The starting design is a 65-residue minibinder whose two helices lie against a largely helical surface of ornithine carbamoyltransferase from Bacillota.

Target sequence: MENPVINGLTALEHPTQGIADLMTIKEKKGSYQGLKICYSGNLYNVAYTTMIFCATLGIDLSIACPKDIEPDKDILAEAQRRAKATGAKIELTQDFEEALKDADIVYGMSQYSMGQSDEEIAFLKEAFKPYQITMDAMKKAKPDAIFMHCLPAHRGEEVTDEVMECSQSVIFDEGENRMHSIKAILAAVAN

Starting binder sequence: SISMRSRRRIGKLYLAFEVEANKIIAKYKEKLKSGSPKVRRQYTAAMVEEQAKLFKLVANVLNNN

The predicted pose of the binder on its target:
């Protein structure tokens, strides 16, 4: 059983995802400061890693989520405090269209964790329905927006197959960047 | 695009960054579970600062390669 929901500790359990995301963003957008990310998904490990690197690097972050989903208040407060120094705006909103507006990146994440009960999962799936990343949602972001996701994705839940396979999706480049880094390390050690 | 030499350099740094990130997790994991609310807030602030330093270092490396 995976246990990704332990307050601020879950944000630390995916540090390599943050590094891979920064690599992909640099490759696709060329910079960090002044970008905007629209994040849709549950508020576990990846959400907090994203809050921290956005606050640190001057990236605006709009987390689109149902009102009943509350973040770790201490991590959010620290991220927002840090964001003031870089000019980033870190926010949560129930307005998915506003979160998507002017987004350079639409970041998808699972709506629930595998350790939750069937009843919790059913509730979260229903609550997150308005926040599904569809091609219509992608059209509300910038024309050159990319779709990113910390795999595995649940096709038809947080994101549609159409979005996963569209030209704006860079999820395979994200995974490839992690594999390239591992291959480069292995090659360097073997010499 | 990033050259093959730059990808090898980034790959070595990626492993070092992963080691440092896992040290941060190990350092704070138990402290964040068992402390009082005030103590947990203090450790949260420290953990966020250490992660921020790591991500700033990563970004600096990527911007220079």
């Amino acid at each position: 059983m995976e246990n990704p929901v332990i307050n601020g500790l879950t944000a630390l359990e995916h540090p390599t995802q943050g590094i891979a995301d920064l690599m992909t963003i640099k490759e696709k957008k060329g910079s960090y400061q002044g970008l905007k990310i629209c994040y849709s998904g549950n508020l576990y490990n990846v959400a907090y890693t994203t809050m921290i690197f956005c606050a640190t690097l001057g990236i605006d972050l709009s987390i689109a989520c149902p009102k009943d989903i509350e973040p770790d208040k201490d991590i959010l407060a620290e991220a927002q405090r840090r964001a003031k120094a870089t000019g980033a705006k870190i926010e949560l909103t129930q307005d998915f269209e506003e979160a998507l507006k002017d987004a350079d990146i639409v970041y998808g994440m699972s709506q629930y964790s595998m350790g939750q009960s069937d009843e919790e999962i059913a509730f979260l799936k229903e609550a997150f329905k308005p926040y599904q990343i569809t091609m219509d949602a992608m059209k509300k972001a910038k024309p050159d927006a990319i779709f990113m996701h910390c795999l595995p994705a649940h096709r038809g839940e947080e994101v549609t197959d159409e979005v996963m396979e569209c030209s704006q999706s860079v999820i395979f480049d994200e995974g490839e960047n992690r594999m390239h880094s591992i291959k480069a390390i292995l090659a360097a050690v073997a010499n | 695009s990033i050259s093959m030499r730059s990808r090898r350099r980034i790959g070595k740094l990626y492993l070092a960054f992963e080691v440092e990130a896992n040290k941060i997790i190990a350092k704070y994991k138990e402290k964040l579970k068992s402390g009082s609310p005030k103590v947990r807030r203090q450790y949260t602030a420290a953990m966020v600062e250490e992660q921020a330093k790591l991500f700033k270092l990563v970004a600096n490396v990527l911007n220079n390669n």

Binder helix 1 runs from the target's H180, A184 and A188, across I19 and P15, to L9. Helix 2 returns from the target's D74 and E78, past I52 and F53, to L22, M23 and K26. All structures and outcomes here are computed predictions, plausible but untested by experiment. Each design makes one replacement in the baseline, the best binder up to that point.

## Design 1: F55→Y

F55→Y, within the binding region of helix 2, has a neutral predicted influence on binding. The phenylalanine sits among target residues G18, L22, T49, I52 and F53. Tyrosine keeps L22, I52 and F53 but loses the others, and binder I24 leaves target L12. The added hydroxyl shows no hydrogen bond in this mostly nonpolar pocket, and the baseline stands.

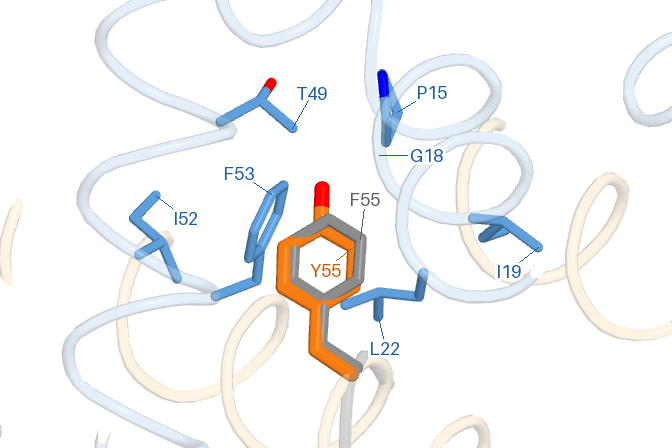
F55→Y near target L22, I52 and F53, with the old side chain gray, the new one orange and target residues blue. The close-ups each come from a single predicted structure, whose polar contacts are dashed; the text counts only contacts that most of the models share.

## Design 2: R8→I

With R8→I in helix 1, the modelled complex holds together much as before. Arginine rests against target A184, which the shorter isoleucine only grazes, while binder I2 gains contact with target M23. The arginine's charge seems to matter little here. The replacement is not kept.

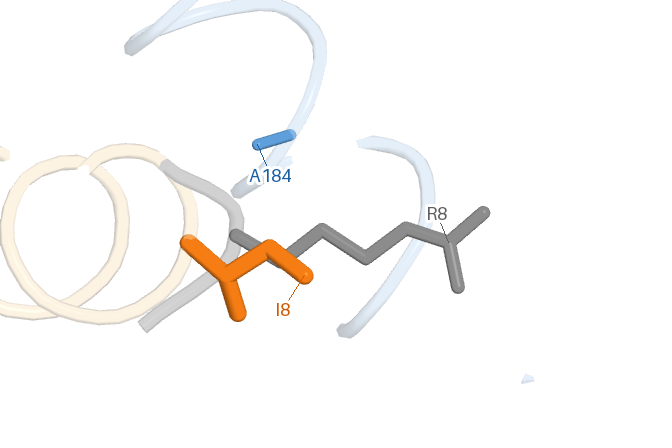
R8→I beside target A184.

## Design 3: A52→S

After A52→S in helix 2, predicted binding remains comparable. Serine keeps alanine's contacts with target T56 and R82 and adds a hydrogen bond to T56, while binder I24 and M47 lose target L12. The new bond may only repay the cost of taking a hydroxyl out of water. Alanine stays.

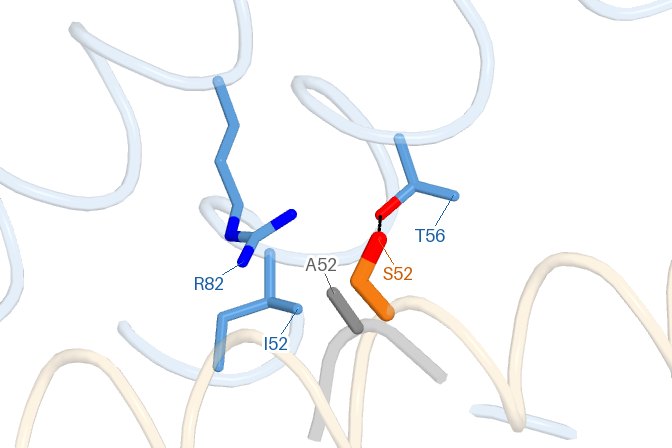
A52→S with target I52, T56 and R82.

## Design 4: L32→I

When L32→I is introduced in helix 1, the computed complex is about as tight as before. Leucine touches target L9, whereas isoleucine, branched nearer the backbone, has no consistent partner. Binder M47 also loses target L12. These contacts appear dispensable, and the baseline is unchanged.

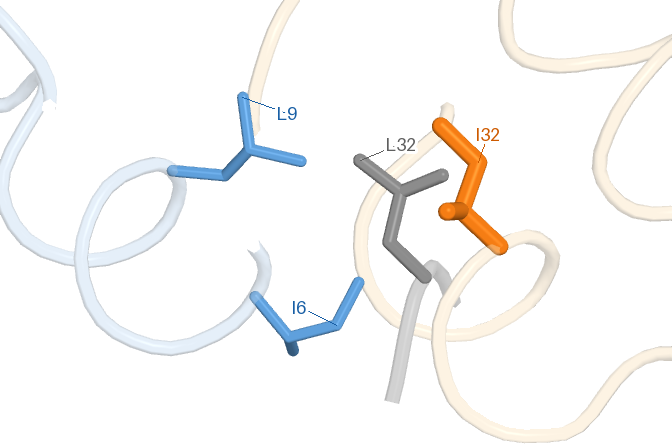
L32→I near target I6 and L9.

## Design 5: E49→D

Under E49→D in helix 2, the expected affinity hardly moves. Glutamate only brushes target R82, while the shorter aspartate forms a salt bridge with it, and binder I24 loses target L12. A salt bridge that competes with water often yields little, which may apply here. Glutamate remains.

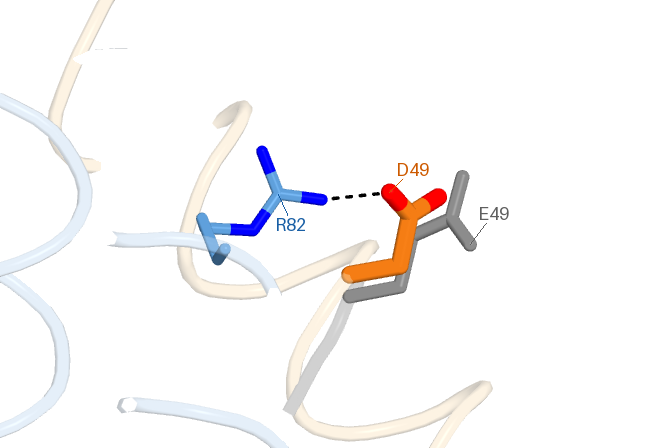
E49→D beside target R82.

## Design 6: F55→L

In silico, F55→L should raise affinity for the target greatly. Leucine retains target G18, L22 and F53, gives up T49 and I52, and the binder settles into a different position. Binder I10 now reaches target I19, L15 reaches A188 and M47 reaches L9. Meanwhile binder Y14 and F17 leave target I19, and E18 leaves T16.

Since tyrosine performs like phenylalanine, a reasonable inference is that either ring is bulkier than this pocket prefers, and that a smaller hydrophobe lets the helices seat better. This design becomes the baseline.

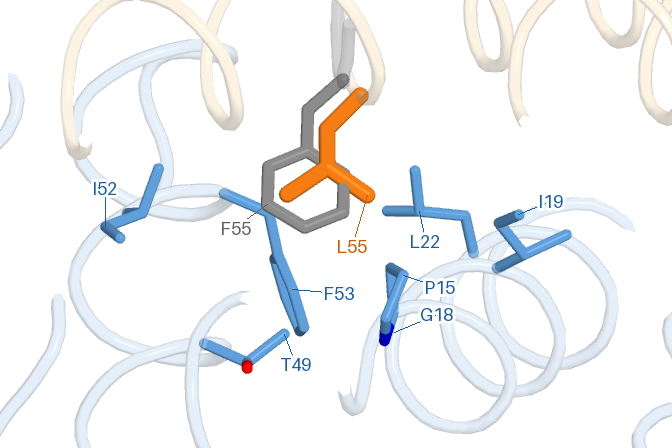
F55→L among target G18, L22, T49, I52 and F53.

## Design 7: T44→V

T44→V, in the binding region of helix 2, is predicted to disfavor binding. Both side chains touch target D74 and I75, but the binder moves. Its Y14 returns to target I19 and its I25 meets L12 and E13, while the contacts that I10, L15 and M47 gained in design 6 disappear. Valine puts a methyl in place of a hydroxyl, which plausibly suits the charged D74 less well. Threonine stays.

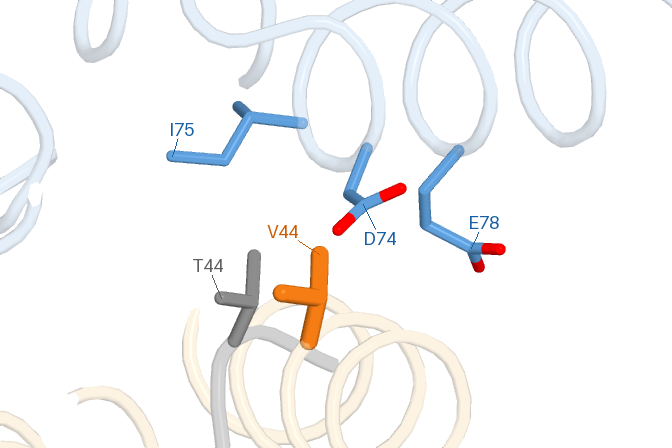
T44→V with target D74, I75 and E78.

## Design 8: G11→K

Owing to G11→K in helix 1, the modelled complex weakens sharply. Glycine lies just within reach of target A184, I185 and A188. Lysine presses against A184 and the binder is displaced: its I10 loses target I19, L15 loses V189 and L55 trades G18 for I52. There is probably too little room for a long, charged side chain against this nonpolar stretch, so glycine is retained.

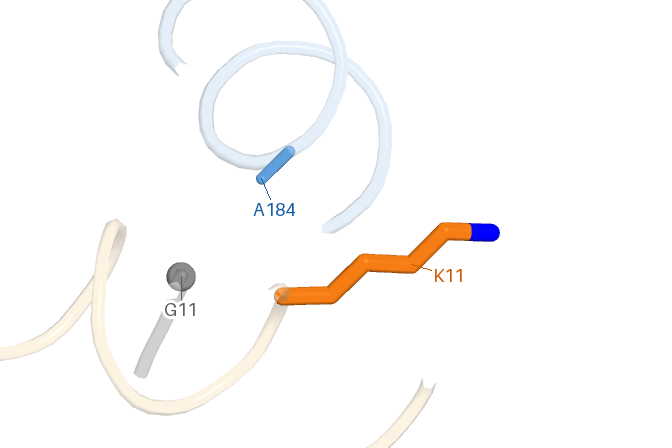
G11→K beside target A184, with the old binder laid onto the new pose.

## Design 9: I2→K

Following I2→K in the binder's N-terminal loop, predicted binding deteriorates severely. Isoleucine lies against target M23, but lysine finds no lasting contact. The binder repositions, its Y14 gaining target I19 and S181 while R7 loses H180 and I10 loses I19. The isoleucine may fasten this end of the binder through a hydrophobic contact that lysine does not supply. The baseline stands.

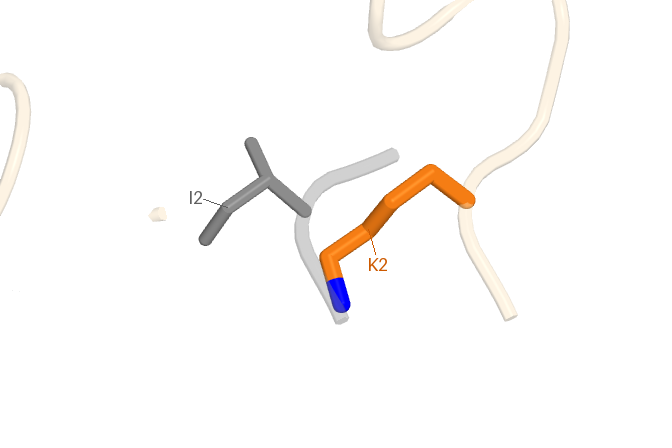
I2→K, with the old binder laid onto the new pose and no target residue near enough to draw.

## Design 10: F17→W

When F17→W is introduced in helix 1, the complex is predicted to be tighter. In the baseline, phenylalanine touches target P15, and tryptophan spans both P15 and E13. Binder I2 gains target E27, I25 gains E13 and I10 moves from I19 to M23, although M47 loses L9 and L55 loses G18. Aromatic rings stack well on proline, and the broader indole probably covers this surface more fully. The new baseline carries both L55 and W17.

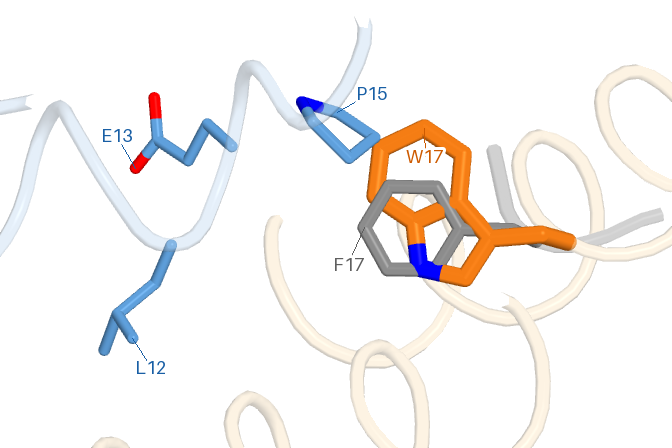
F17→W with target L12, E13 and P15.

## Design 11: Y14→P

Under Y14→P in helix 1, the computed affinity falls steeply. Tyrosine bridges target P15, T16 and I185, and proline holds none of them. The binder shifts, with W17 leaving target E13 and touching I19, R7 losing H180 and L15 losing V189. Proline both removes the ring and interrupts helical hydrogen bonding, so either effect could be responsible. Tyrosine stays.

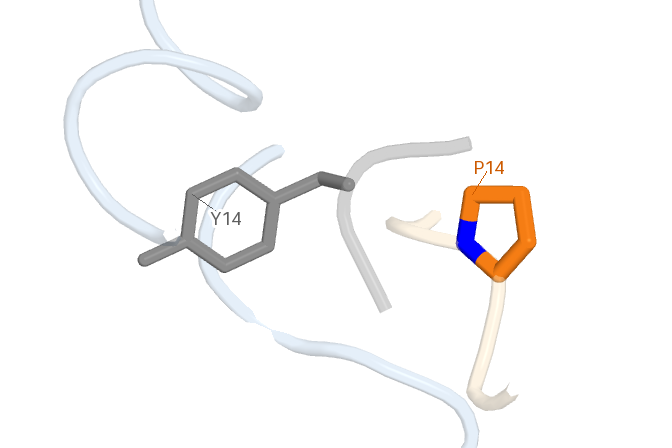
Y14→P, with the old binder laid onto the new pose and no target residue within drawing range.

## Design 12: A45→K

In silico, A45→K in helix 2 should leave affinity about where it is. Both residues touch target E78, but lysine makes no salt bridge to it and brings its positive charge close to target R81. Any attraction may be offset by that repulsion. The replacement is not carried forward.

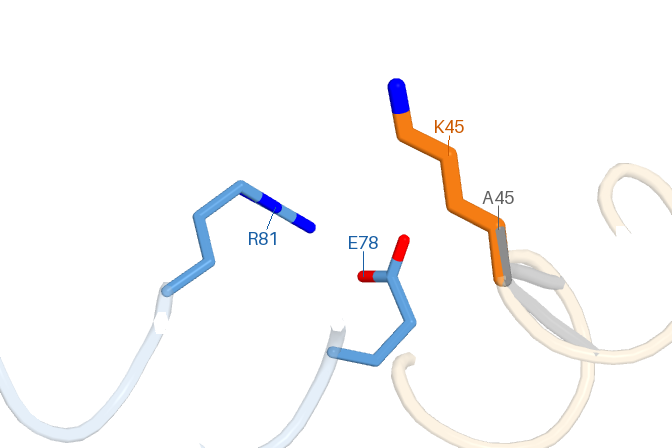
A45→K with target E78 and R81.

## Design 13: L62→A

L62→A, near the end of helix 2, strongly disfavors binding in the prediction. Leucine nestles against target L22, M23 and K26. With alanine, the binder cannot be placed reliably, so its contacts cannot be read. The likely explanation is that a methyl group is too small to fill a site that anchors the helix. Leucine is retained.

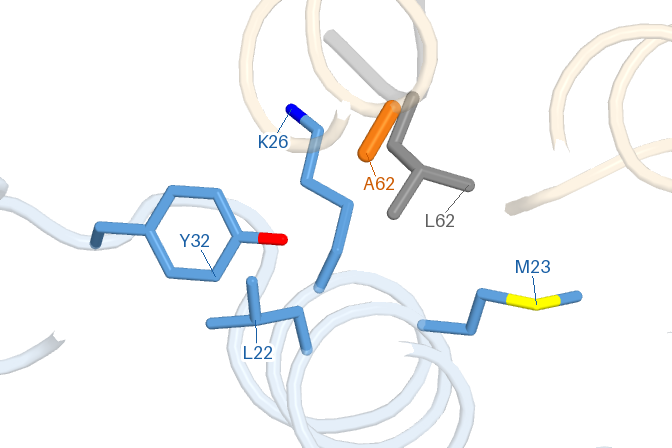
L62→A among target L22, M23, K26 and Y32.

## Design 14: I10→N

Owing to I10→N in helix 1, the predicted complex weakens greatly. Asparagine touches target M23 as isoleucine does, but the binder rearranges. Its R7 exchanges a hydrogen bond to target H180 for salt bridges with E27, D173 and E176, while L15 loses V189 and W17 loses E13. A polar amide is probably a poor substitute for isoleucine against methionine, and the new salt bridges do not compensate. The baseline is unchanged.

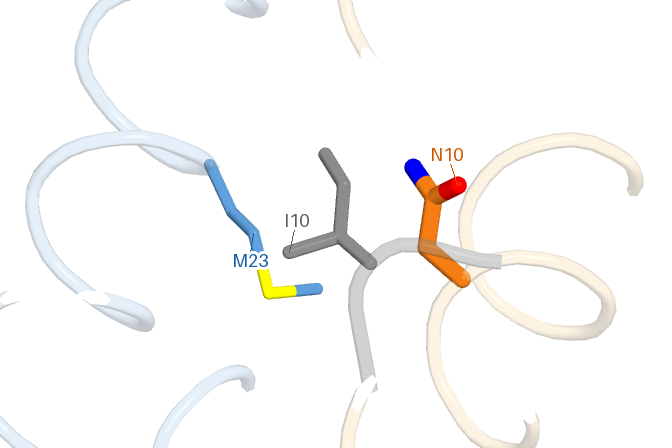
I10→N beside target M23, with the old binder laid onto the new pose.

## Design 15: I10→M

After I10→M, modelled binding deteriorates markedly. Methionine fails to hold isoleucine's contact with target M23, and the binder slides. Its Y14 and W17 meet target I19, while Y14 loses P15, I2 loses E27 and L15 loses A188. Taken with the asparagine result, this suggests that the site needs isoleucine's compact, branched shape as well as its hydrophobicity. Isoleucine stays.

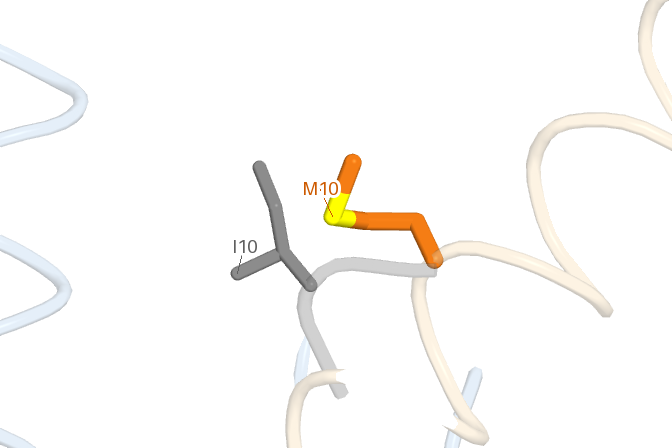
I10→M, with the old binder laid onto the new pose and no target residue close enough to show.

## Design 16: L54→I

When L54→I is introduced in helix 2, the computed complex is essentially no different in strength. Leucine contacts target P15, whereas isoleucine just skims I19, and binder L55 regains target G18. The small loss and gain may cancel. The baseline keeps leucine.

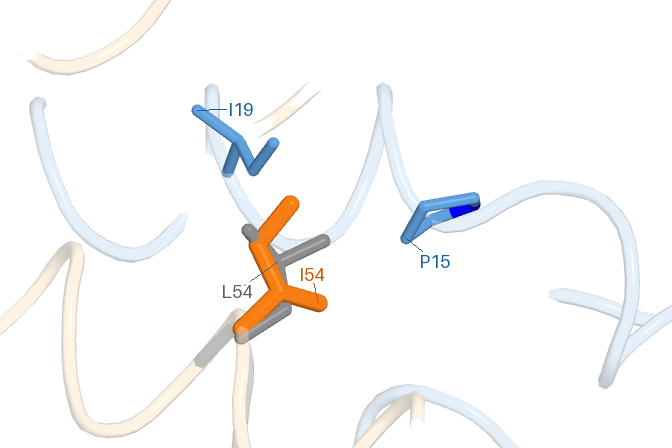
L54→I with target P15 and I19.

## Design 17: I2→T

Under I2→T, the expected affinity drops sharply. Isoleucine lies against target M23 and E27, and threonine keeps neither. The binder moves, its Y14 leaving target P15 and I185 for I19 and S181, and its L15 trading A188 for I185. Threonine shares isoleucine's branching but is smaller and polar. As lysine also fares badly, a substantial nonpolar side chain seems to be what matters. The replacement is dropped.

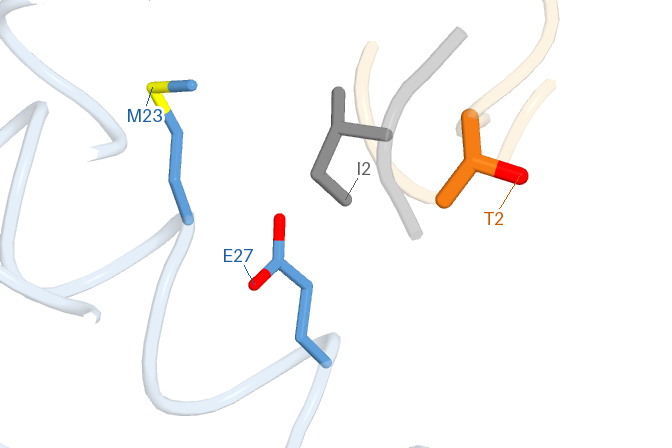
I2→T near target M23 and E27.

## The resulting binder

The best binder is design 10, which combines F55→L and F17→W. It is predicted to bind far better than the starting design, with a confidently modelled interface.

Final binder sequence: SISMRSRRRIGKLYLAWEVEANKIIAKYKEKLKSGSPKVRRQYTAAMVEEQAKLLKLVANVLNNN

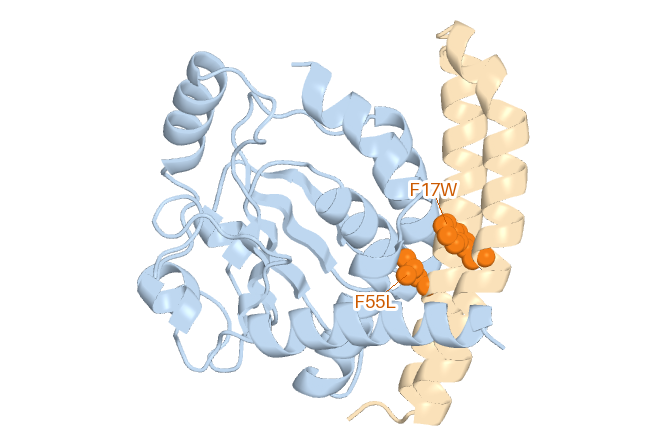
The whole final complex, with the target pale blue, the binder pale orange and the side chains that differ from the start as orange spheres.

## What the target wants

The predictions favor hydrophobic side chains of the right size and shape. Around target L22, M23 and F53, that means isoleucine at binder positions 2 and 10, leucine at 62, and leucine in preference to a ring at 55. Around target P15 they favor aromatics, with tryptophan at binder position 17 and tyrosine at 14. They also favor glycine over lysine at binder position 11, facing target A184, and threonine over valine at 44, beside target D74.

The replacements tried at binder positions 8, 32, 45, 49, 52 and 54 make little predicted difference, even when they add a hydrogen bond or salt bridge. The models argue against polar side chains at 2 or 10, methionine at 10, proline at 14 and shrinking L62 to alanine. Most unfavorable replacements also move the whole binder, so each change is best judged by what it does across the entire interface.